The binder covered a patch of strands, loops and helix on a Nudix hydrolase domain-containing protein from Actinomycetota, a surface where nonpolar side chains lay among acidic ones. Nothing here was measured: every structure and every outcome is a computed prediction.

Target sequence: MTERFHVIPAAYVLLTRPAQEAEALEVLLNHRQGTGYMDGHWAFGAAGHVERGETVHAASVREAAEELGVRIEEADLVPLTVMHRTGISGEPIDERVDFFFSVSRWEGTPSVQEPEKSAALQWFRLDQLPEPVVPHELNVLTGVRDWALEEITSFGFTPAEAQEQATAAGRQEETNDPSHP

Starting binder, a helical minibinder of 71 residues: LSERQKRQLRRLARPWVRYILSRVPESRREAVREDFQRELDEIIDGAKGYEEFRREIRKLIRRFLERADRQ

A model of the two together, with the target as the first chain:
Amino acid sequence: MTERFHVIPAAYVLLTRPAQEAEALEVLLNHRQGTGYMDGHWAFGAAGHVERGETVHAASVREAAEELGVRIEEADLVPLTVMHRTGISGEPIDERVDFFFSVSRWEGTPSVQEPEKSAALQWFRLDQLPEPVVPHELNVLTGVRDWALEEITSFGFTPAEAQEQATAAGRQEETNDPSHP
Amino acid sequence: LSERQKRQLRRLARPWVRYILSRVPESRREAVREDFQRELDEIIDGAKGYEEFRREIRKLIRRFLERADRQ
């Protein structure tokens, strides 16, 4: 049987709210720790693989509940982009189709539900994003900020994007490698 | 702008609609929503590219937030 190229579907949810003082939106970001992928970087508040038999909308709702402790209605999810993504490794786990949504209404107060995987949840102005952010997620955030996000996007296929991912992976290695004092 | 780009810009505007309406008394929200949507559609349909759209949408959002704050 000929083996086919596969990609892993994932769902990402960006909670948005009005900034307190200005003509700006705030977004909820998660500070990654202990996951083995881009630890030390800021990322979308909730994200994860789509499971067998699950729609991307259902996965979005499930991940928000599991990671943030909030209840989202599927009807409130706004699609941002569908991203075809490749990672620097060429490994199957790094070949993805990422479904990005935003939401501006939910029930509950977001809080860290998985502290072994998240060091913090924080609200940031979309025009004052923190550093560093996971590269493909930064691509989406800046596209939203600048009104320039296409409904279908790609990431990791240009030399510049591959370099962004390699640089980010280097930051993670320095953070997670105690072998050289 | 292509029809796909126009649809996407309408989606990207949705958090801003909710923001503007959060500052508007409930009795006025439907009217403000209709006014904002009409002006947004005019900008989207008339813009020759993203640069023009960005200038116009920033002005629109500012105007509606200022109007909401006076109410």

On the target, Leu25, Val78, Pro79 and Leu80 formed a nonpolar stretch of strands. One loop carried Glu23, and another ran from Trp147 to Glu151. The binder laid helix 1 across this surface, while helix 3 reached the target's Trp147 and Glu23. A script chose the mutations, and each design was compared with the template, meaning the best design up to that point.

## Design 1

My read on the prediction for L9Y, V17L, S22N and L65I was a probable gain in affinity. On binder helix 1, Ser22 had made no lasting contact, whereas the longer Asn22 hydrogen-bonded to target Ser104 and rested against target Arg105. Tyr9 lay on target Trp147 as the leucine had, Leu17 stayed out of the interface, and position 65 on helix 3 moved from target Glu23 to Ala22.

Nearby, binder Arg11 took over from Gln8 in hydrogen-bonding to the target backbone at Leu80 and Leu149. Gln8 turned to target Glu150, and binder Arg7 lost its salt bridge to target Glu151. The reach of the Asn22 amide may have helped, but no mutation was tested alone. All four were carried forward.

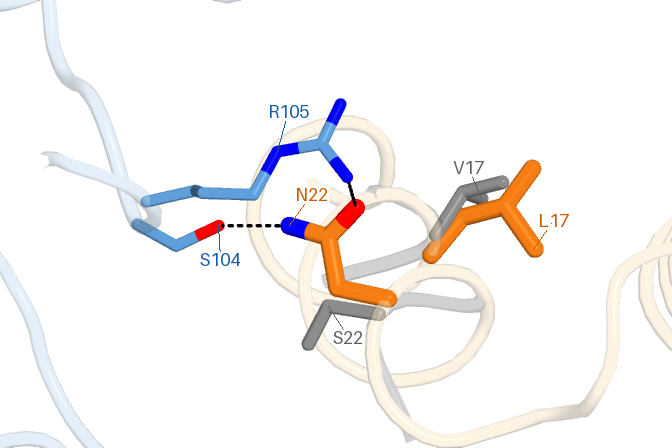
S22N and V17L with target Ser104 and Arg105, the old binder laid onto the new pose, with old side chains in gray, new ones in orange and target residues in blue. The close-ups each come from a single predicted structure, whose polar contacts are dashed; the description keeps to bonds found in a majority of the models.

## Design 2

R18F, Y50L and R54K, applied to the template, yielded a binder predicted to be tighter. Binder Arg18 had hydrogen-bonded to the target backbone at Ala75 and Asp76 and leaned on Val78. Phe18 gave up those bonds and lay against target Asp76 and Val78, where a ring plausibly suited the nonpolar valine.

On helix 3, Tyr50 had bonded to the backbone of target Asp146, while Leu50 settled against target Trp147. Lys54 grazed the same tryptophan, where Arg54 had held no stable contact. Binder Arg14 gained contact with target Val78, although Trp16 left target Trp147 and Asn22 lost its bond to target Ser104. The trade of hydrogen bonds for nonpolar packing seemed to pay, and all three mutations entered the template.

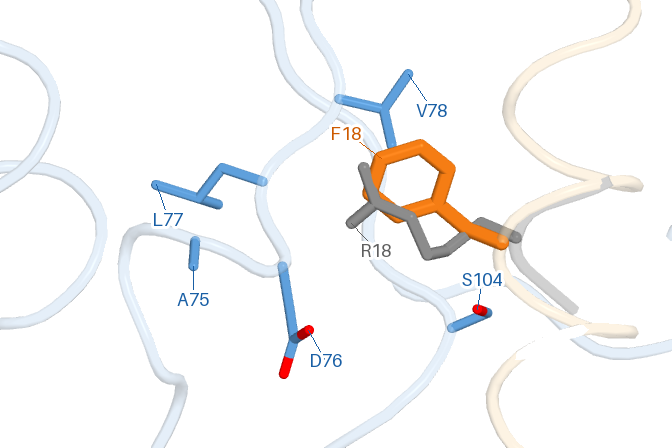
R18F with target Ala75, Asp76, Leu77, Val78 and Ser104.

## Design 3

R14I, P15T and W16K were predicted to strongly disfavor complex formation. In the template, binder Arg14 and Pro15 rested on target Val78, and Trp16 spread across target Pro18, Glu23, Ala24 and Leu25. The mutant could not be placed reliably on the target, so its contacts were unknown. Replacing a broad ring with a thin, charged chain may have cost packing, but the neighboring mutations could also have contributed. The template was kept.

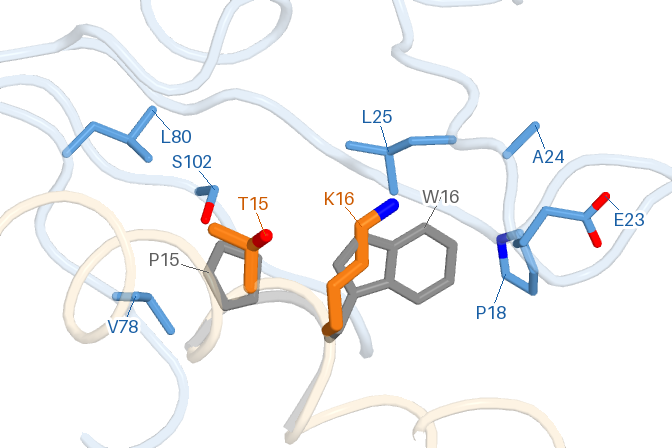
W16K and P15T with target residues including Pro18, Glu23, Leu25 and Val78.

## Design 4

The binder carrying R14H, F53V and I57L fell far short of the template in predicted binding. His14 only brushed target Val78, where arginine had packed. On helix 3, Val53 no longer reached target Trp147 as phenylalanine had, and binder Leu50 lost that contact too, although Leu57 preserved its own.

New contacts, including a salt bridge from binder Arg11 to target Glu151, did not compensate. Thinner cover around the target's tryptophan and the loss of Arg14 were both plausible causes. None of the mutations was retained.

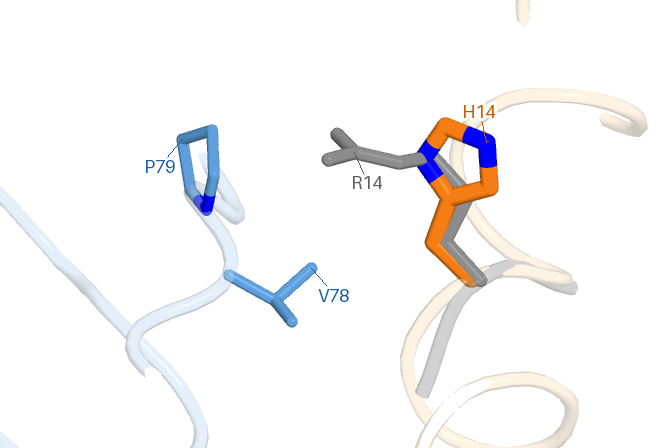
R14H with target Val78 and Pro79.

## Design 5

For R11K, P15L, L50R and R58Q, I read the prediction as a large loss in affinity. Binder Arg11 had hydrogen-bonded to the backbone of target Leu80 and Leu149. Lys11, with the same charge but without arginine's broad spread of hydrogen-bond donors, merely skimmed the surface. Leu15 reached target Leu25 in place of Val78, Arg50 moved from target Trp147 to Ala148, and Gln58 lost the contact with target Glu23. With several parts of the interface disturbed at once, the loss could not be assigned to any one, and the template stood.

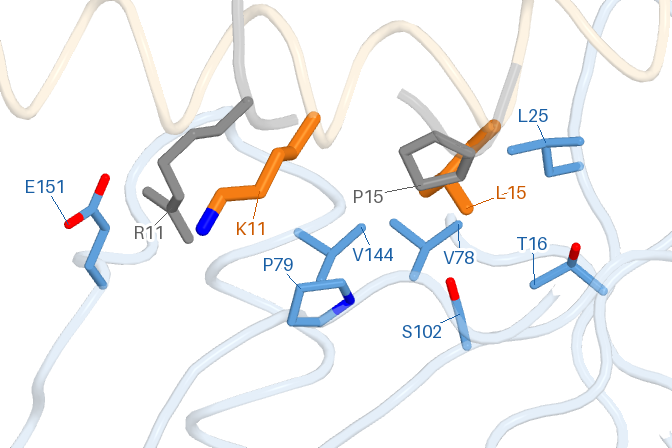
R11K and P15L with target residues including Leu25, Val78, Pro79 and Glu151.

## Design 6

W16R alone yielded a binder predicted to be looser. The tryptophan on helix 1 had covered target Pro18, Glu23, Ala24 and Leu25. Arg16 kept only Leu25 of these and added target Trp147, forming no salt bridge with Glu23 despite its charge. Polar contacts gained by binder Arg11 and Asn22 did not make up the difference. This single mutation suggested that the site preferred a wide aromatic face, and Trp16 stayed.

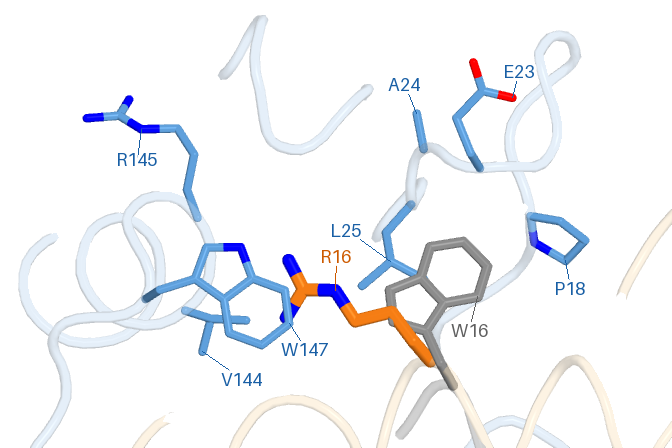
W16R with target residues including Pro18, Glu23, Ala24, Leu25 and Trp147.

## Design 7

L12P, F18G, N22D and K54D were expected to make complex formation much less favorable. Binder Leu12 had lain against target Trp147 and Leu149, and Phe18 against target Asp76 and Val78. No trustworthy arrangement emerged for the mutant, so any explanation rested on general chemistry. Proline and glycine both tend to destabilize a helix, and here they also removed nonpolar side chains from helix 1. The aspartates added negative charge against an already acidic surface. The design was set aside.

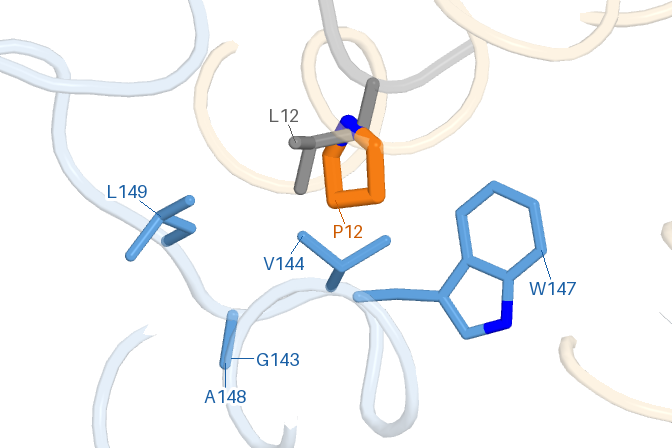
L12P with target Gly143, Val144, Trp147, Ala148 and Leu149.

## Design 8

With L12Q, N22R, R58I and R62E, the binder underperformed the template by a wide margin in modelled binding. Gln12 still touched target Trp147, but replaced leucine's packing on target Leu149 with backbone hydrogen bonds to Ala148 and Leu149. Arg22 bonded to the target backbone at Ala75 and Leu77, away from Arg105. On helix 3, Ile58 moved from target Glu23 to Ala24, and the charge reversal at position 62 removed a salt bridge to Glu23.

The whole binder shifted, and its Gln8 and Arg11 lost their hydrogen bonds. The new bonds apparently could not repay the loss of the old fit, and the template was unchanged.

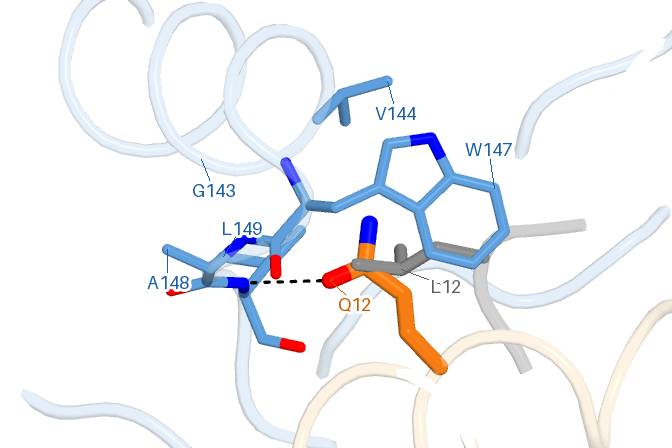
L12Q with target Gly143, Val144, Trp147, Ala148 and Leu149.

## Design 9

My read on R14V was a predicted loss in affinity. Both arginine and valine at this helix 1 position lay against target Val78, so the contacts did not explain the result. Arginine's charge may have suited the acidic target at longer range, or it may have supported the helix better. Arg14 was kept.

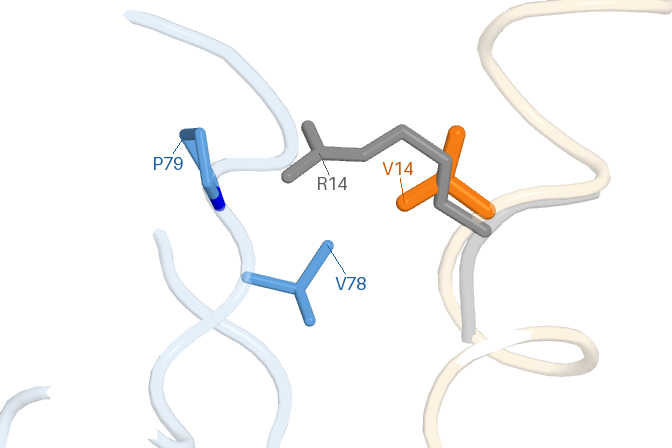
R14V with target Val78 and Pro79.

## Design 10

Applying R14Y, F18I and R29W gave a binder computed to be much looser. Tyr14 maintained the contact with target Val78, but Ile18 lost phenylalanine's hold on target Asp76 and Val78 and only grazed Ser104. On helix 2, Trp29 removed a positive charge close to target Arg105 without making a stable contact of its own. Any relief from that repulsion was probably outweighed by the changes at binder positions 14 and 18. All three mutations were dropped.

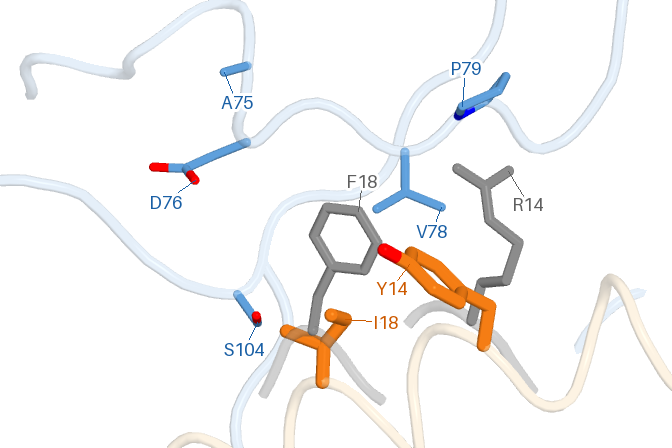
F18I and R14Y with target Ala75, Asp76, Val78, Pro79 and Ser104.

## Design 11

R4K likely left complex formation unaffected, according to the prediction. Near the start of binder helix 1, lysine formed the same salt bridge to target Glu150 as arginine had. Either positive side chain appeared to serve, and the template retained Arg4.

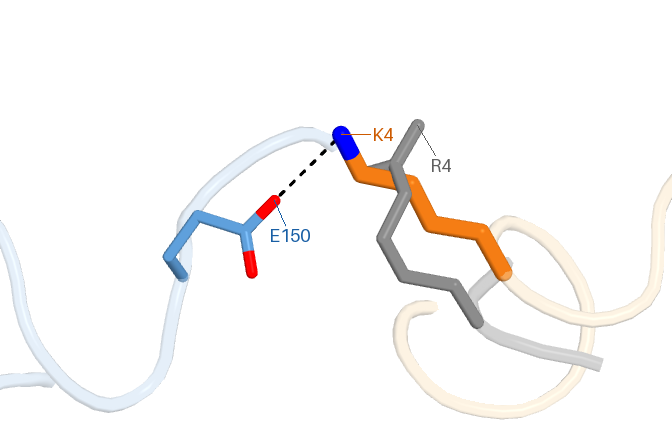
R4K with target Glu150.

## Design 12

The binder carrying P15I outperformed the template in predicted binding. Pro15 had touched target Val78, whereas Ile15 reached target Leu25 and Leu80 on the nonpolar strands. Binder Gln8 also gained contact with target Leu149, while Arg14 came away from target Val78.

Isoleucine probably filled this space better, and removing a proline may have steadied helix 1. Threonine and leucine had also replaced this proline, in designs that fared far worse, but accompanying mutations obscured their effects. P15I was carried forward.

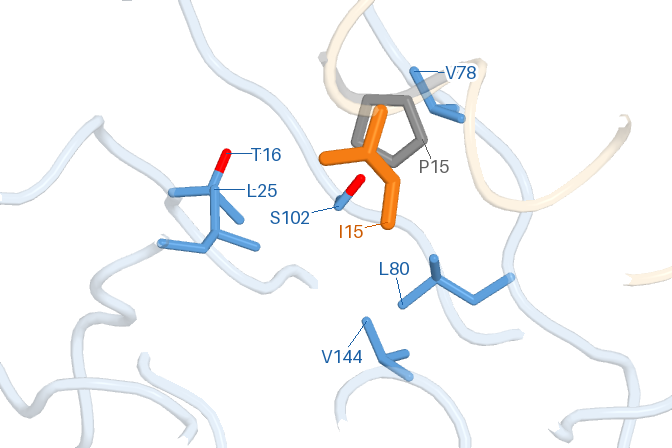
P15I with target Thr16, Leu25, Val78, Leu80, Ser102 and Val144.

## Design 13

For Q8R, I read the prediction as no real difference in affinity. Binder Gln8 had rested on target Ala148 and Leu149 and hydrogen-bonded to Glu150. Arg8 kept that packing, made a salt bridge to target Glu150 and bonded to the backbone of target Trp147. The cost of desolvating and ordering a long, charged side chain may have cancelled the benefit. Gln8 remained in the template.

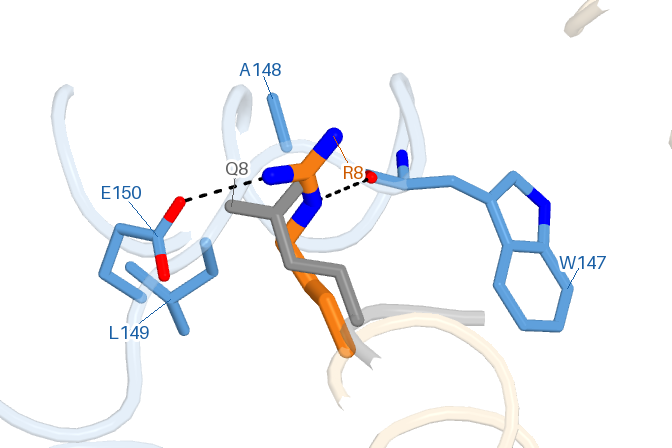
Q8R with target Trp147, Ala148, Leu149 and Glu150.

## Design 14

R62K yielded a binder predicted to be about equivalent to the template. Arg62 on helix 3 had formed a salt bridge with target Glu23, which Lys62 hardly reached. That bridge therefore seemed to contribute little, at least while a positive charge stayed nearby. The mutation was not adopted.

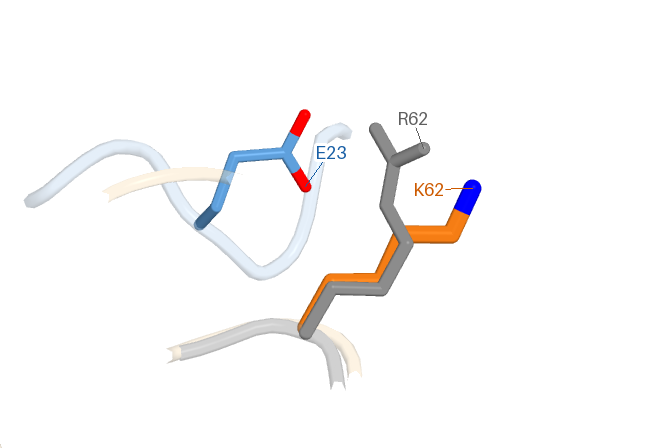
R62K with target Glu23.

## Design 15

Q8I, Y19Q, I57N and R58K were expected to leave complex formation about as favorable as before. Binder Tyr19 had leaned on target Pro18 and Ser104. Gln19 kept those contacts, added target Arg17 and Leu25, and hydrogen-bonded to target Thr16, while binder Asn22 gained bonds to target Ser104.

Against this, Ile8 could not hydrogen-bond to target Glu150, and Asn57 nearly lost touch with target Trp147. Lys58 stayed on target Glu23. Gains and losses may have balanced, and the template was kept.

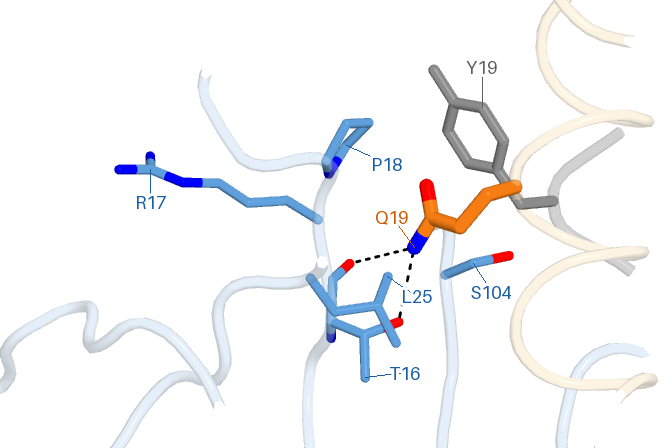
Y19Q with target Thr16, Arg17, Pro18, Leu25 and Ser104.

## What the target wanted

The best overall was design 12, which was predicted to bind far better than the starting binder. It carried L9Y, P15I, V17L, R18F, S22N, Y50L, R54K and L65I.

Final sequence: LSERQKRQYRRLARIWLFYILNRVPESRREAVREDFQRELDEIIDGAKGLEEFKREIRKLIRRFIERADRQ

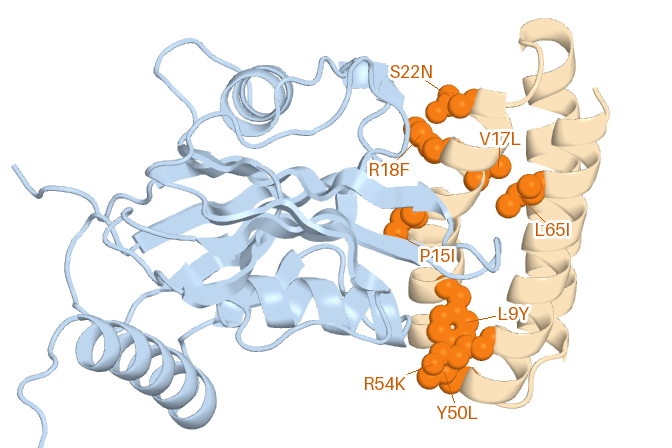
The whole final complex, with the target in pale blue, the binder in pale orange and side chains that differ from the start as orange spheres.

The predictions favored a nonpolar face along the middle of binder helix 1. Single mutations gave the clearest evidence: isoleucine was preferred to proline at position 15, against target Leu25 and Leu80, and tryptophan to arginine at position 16, over target Pro18 and Glu23 to Leu25. Binder Arg14 was also preferred to valine, although it held no steady contact in the final complex. Combined mutations gave weaker support for binder Phe18 on target Val78, and for surrounding target Trp147 with the binder's Tyr9, Leu12, Ala13, Leu50, Phe53 and Ile57.

Around this core, the favored designs used polar and positive side chains. Binder Arg11 hydrogen-bonded to the target backbone, Asn22 met target Arg105, and Arg4 and Arg62 paired with target Glu150 and Glu23. Parts of this rim were tolerant, accepting lysine at binder position 4 or 62 and arginine at 8, and extra polar contacts did not reliably improve predicted binding.

The predictions argued against a charged residue at binder position 16 and against giving up Arg14. Less directly, they also warned against replacing Arg11, putting proline or a polar residue at 12, or shrinking the aromatic side chains at 18 and 53.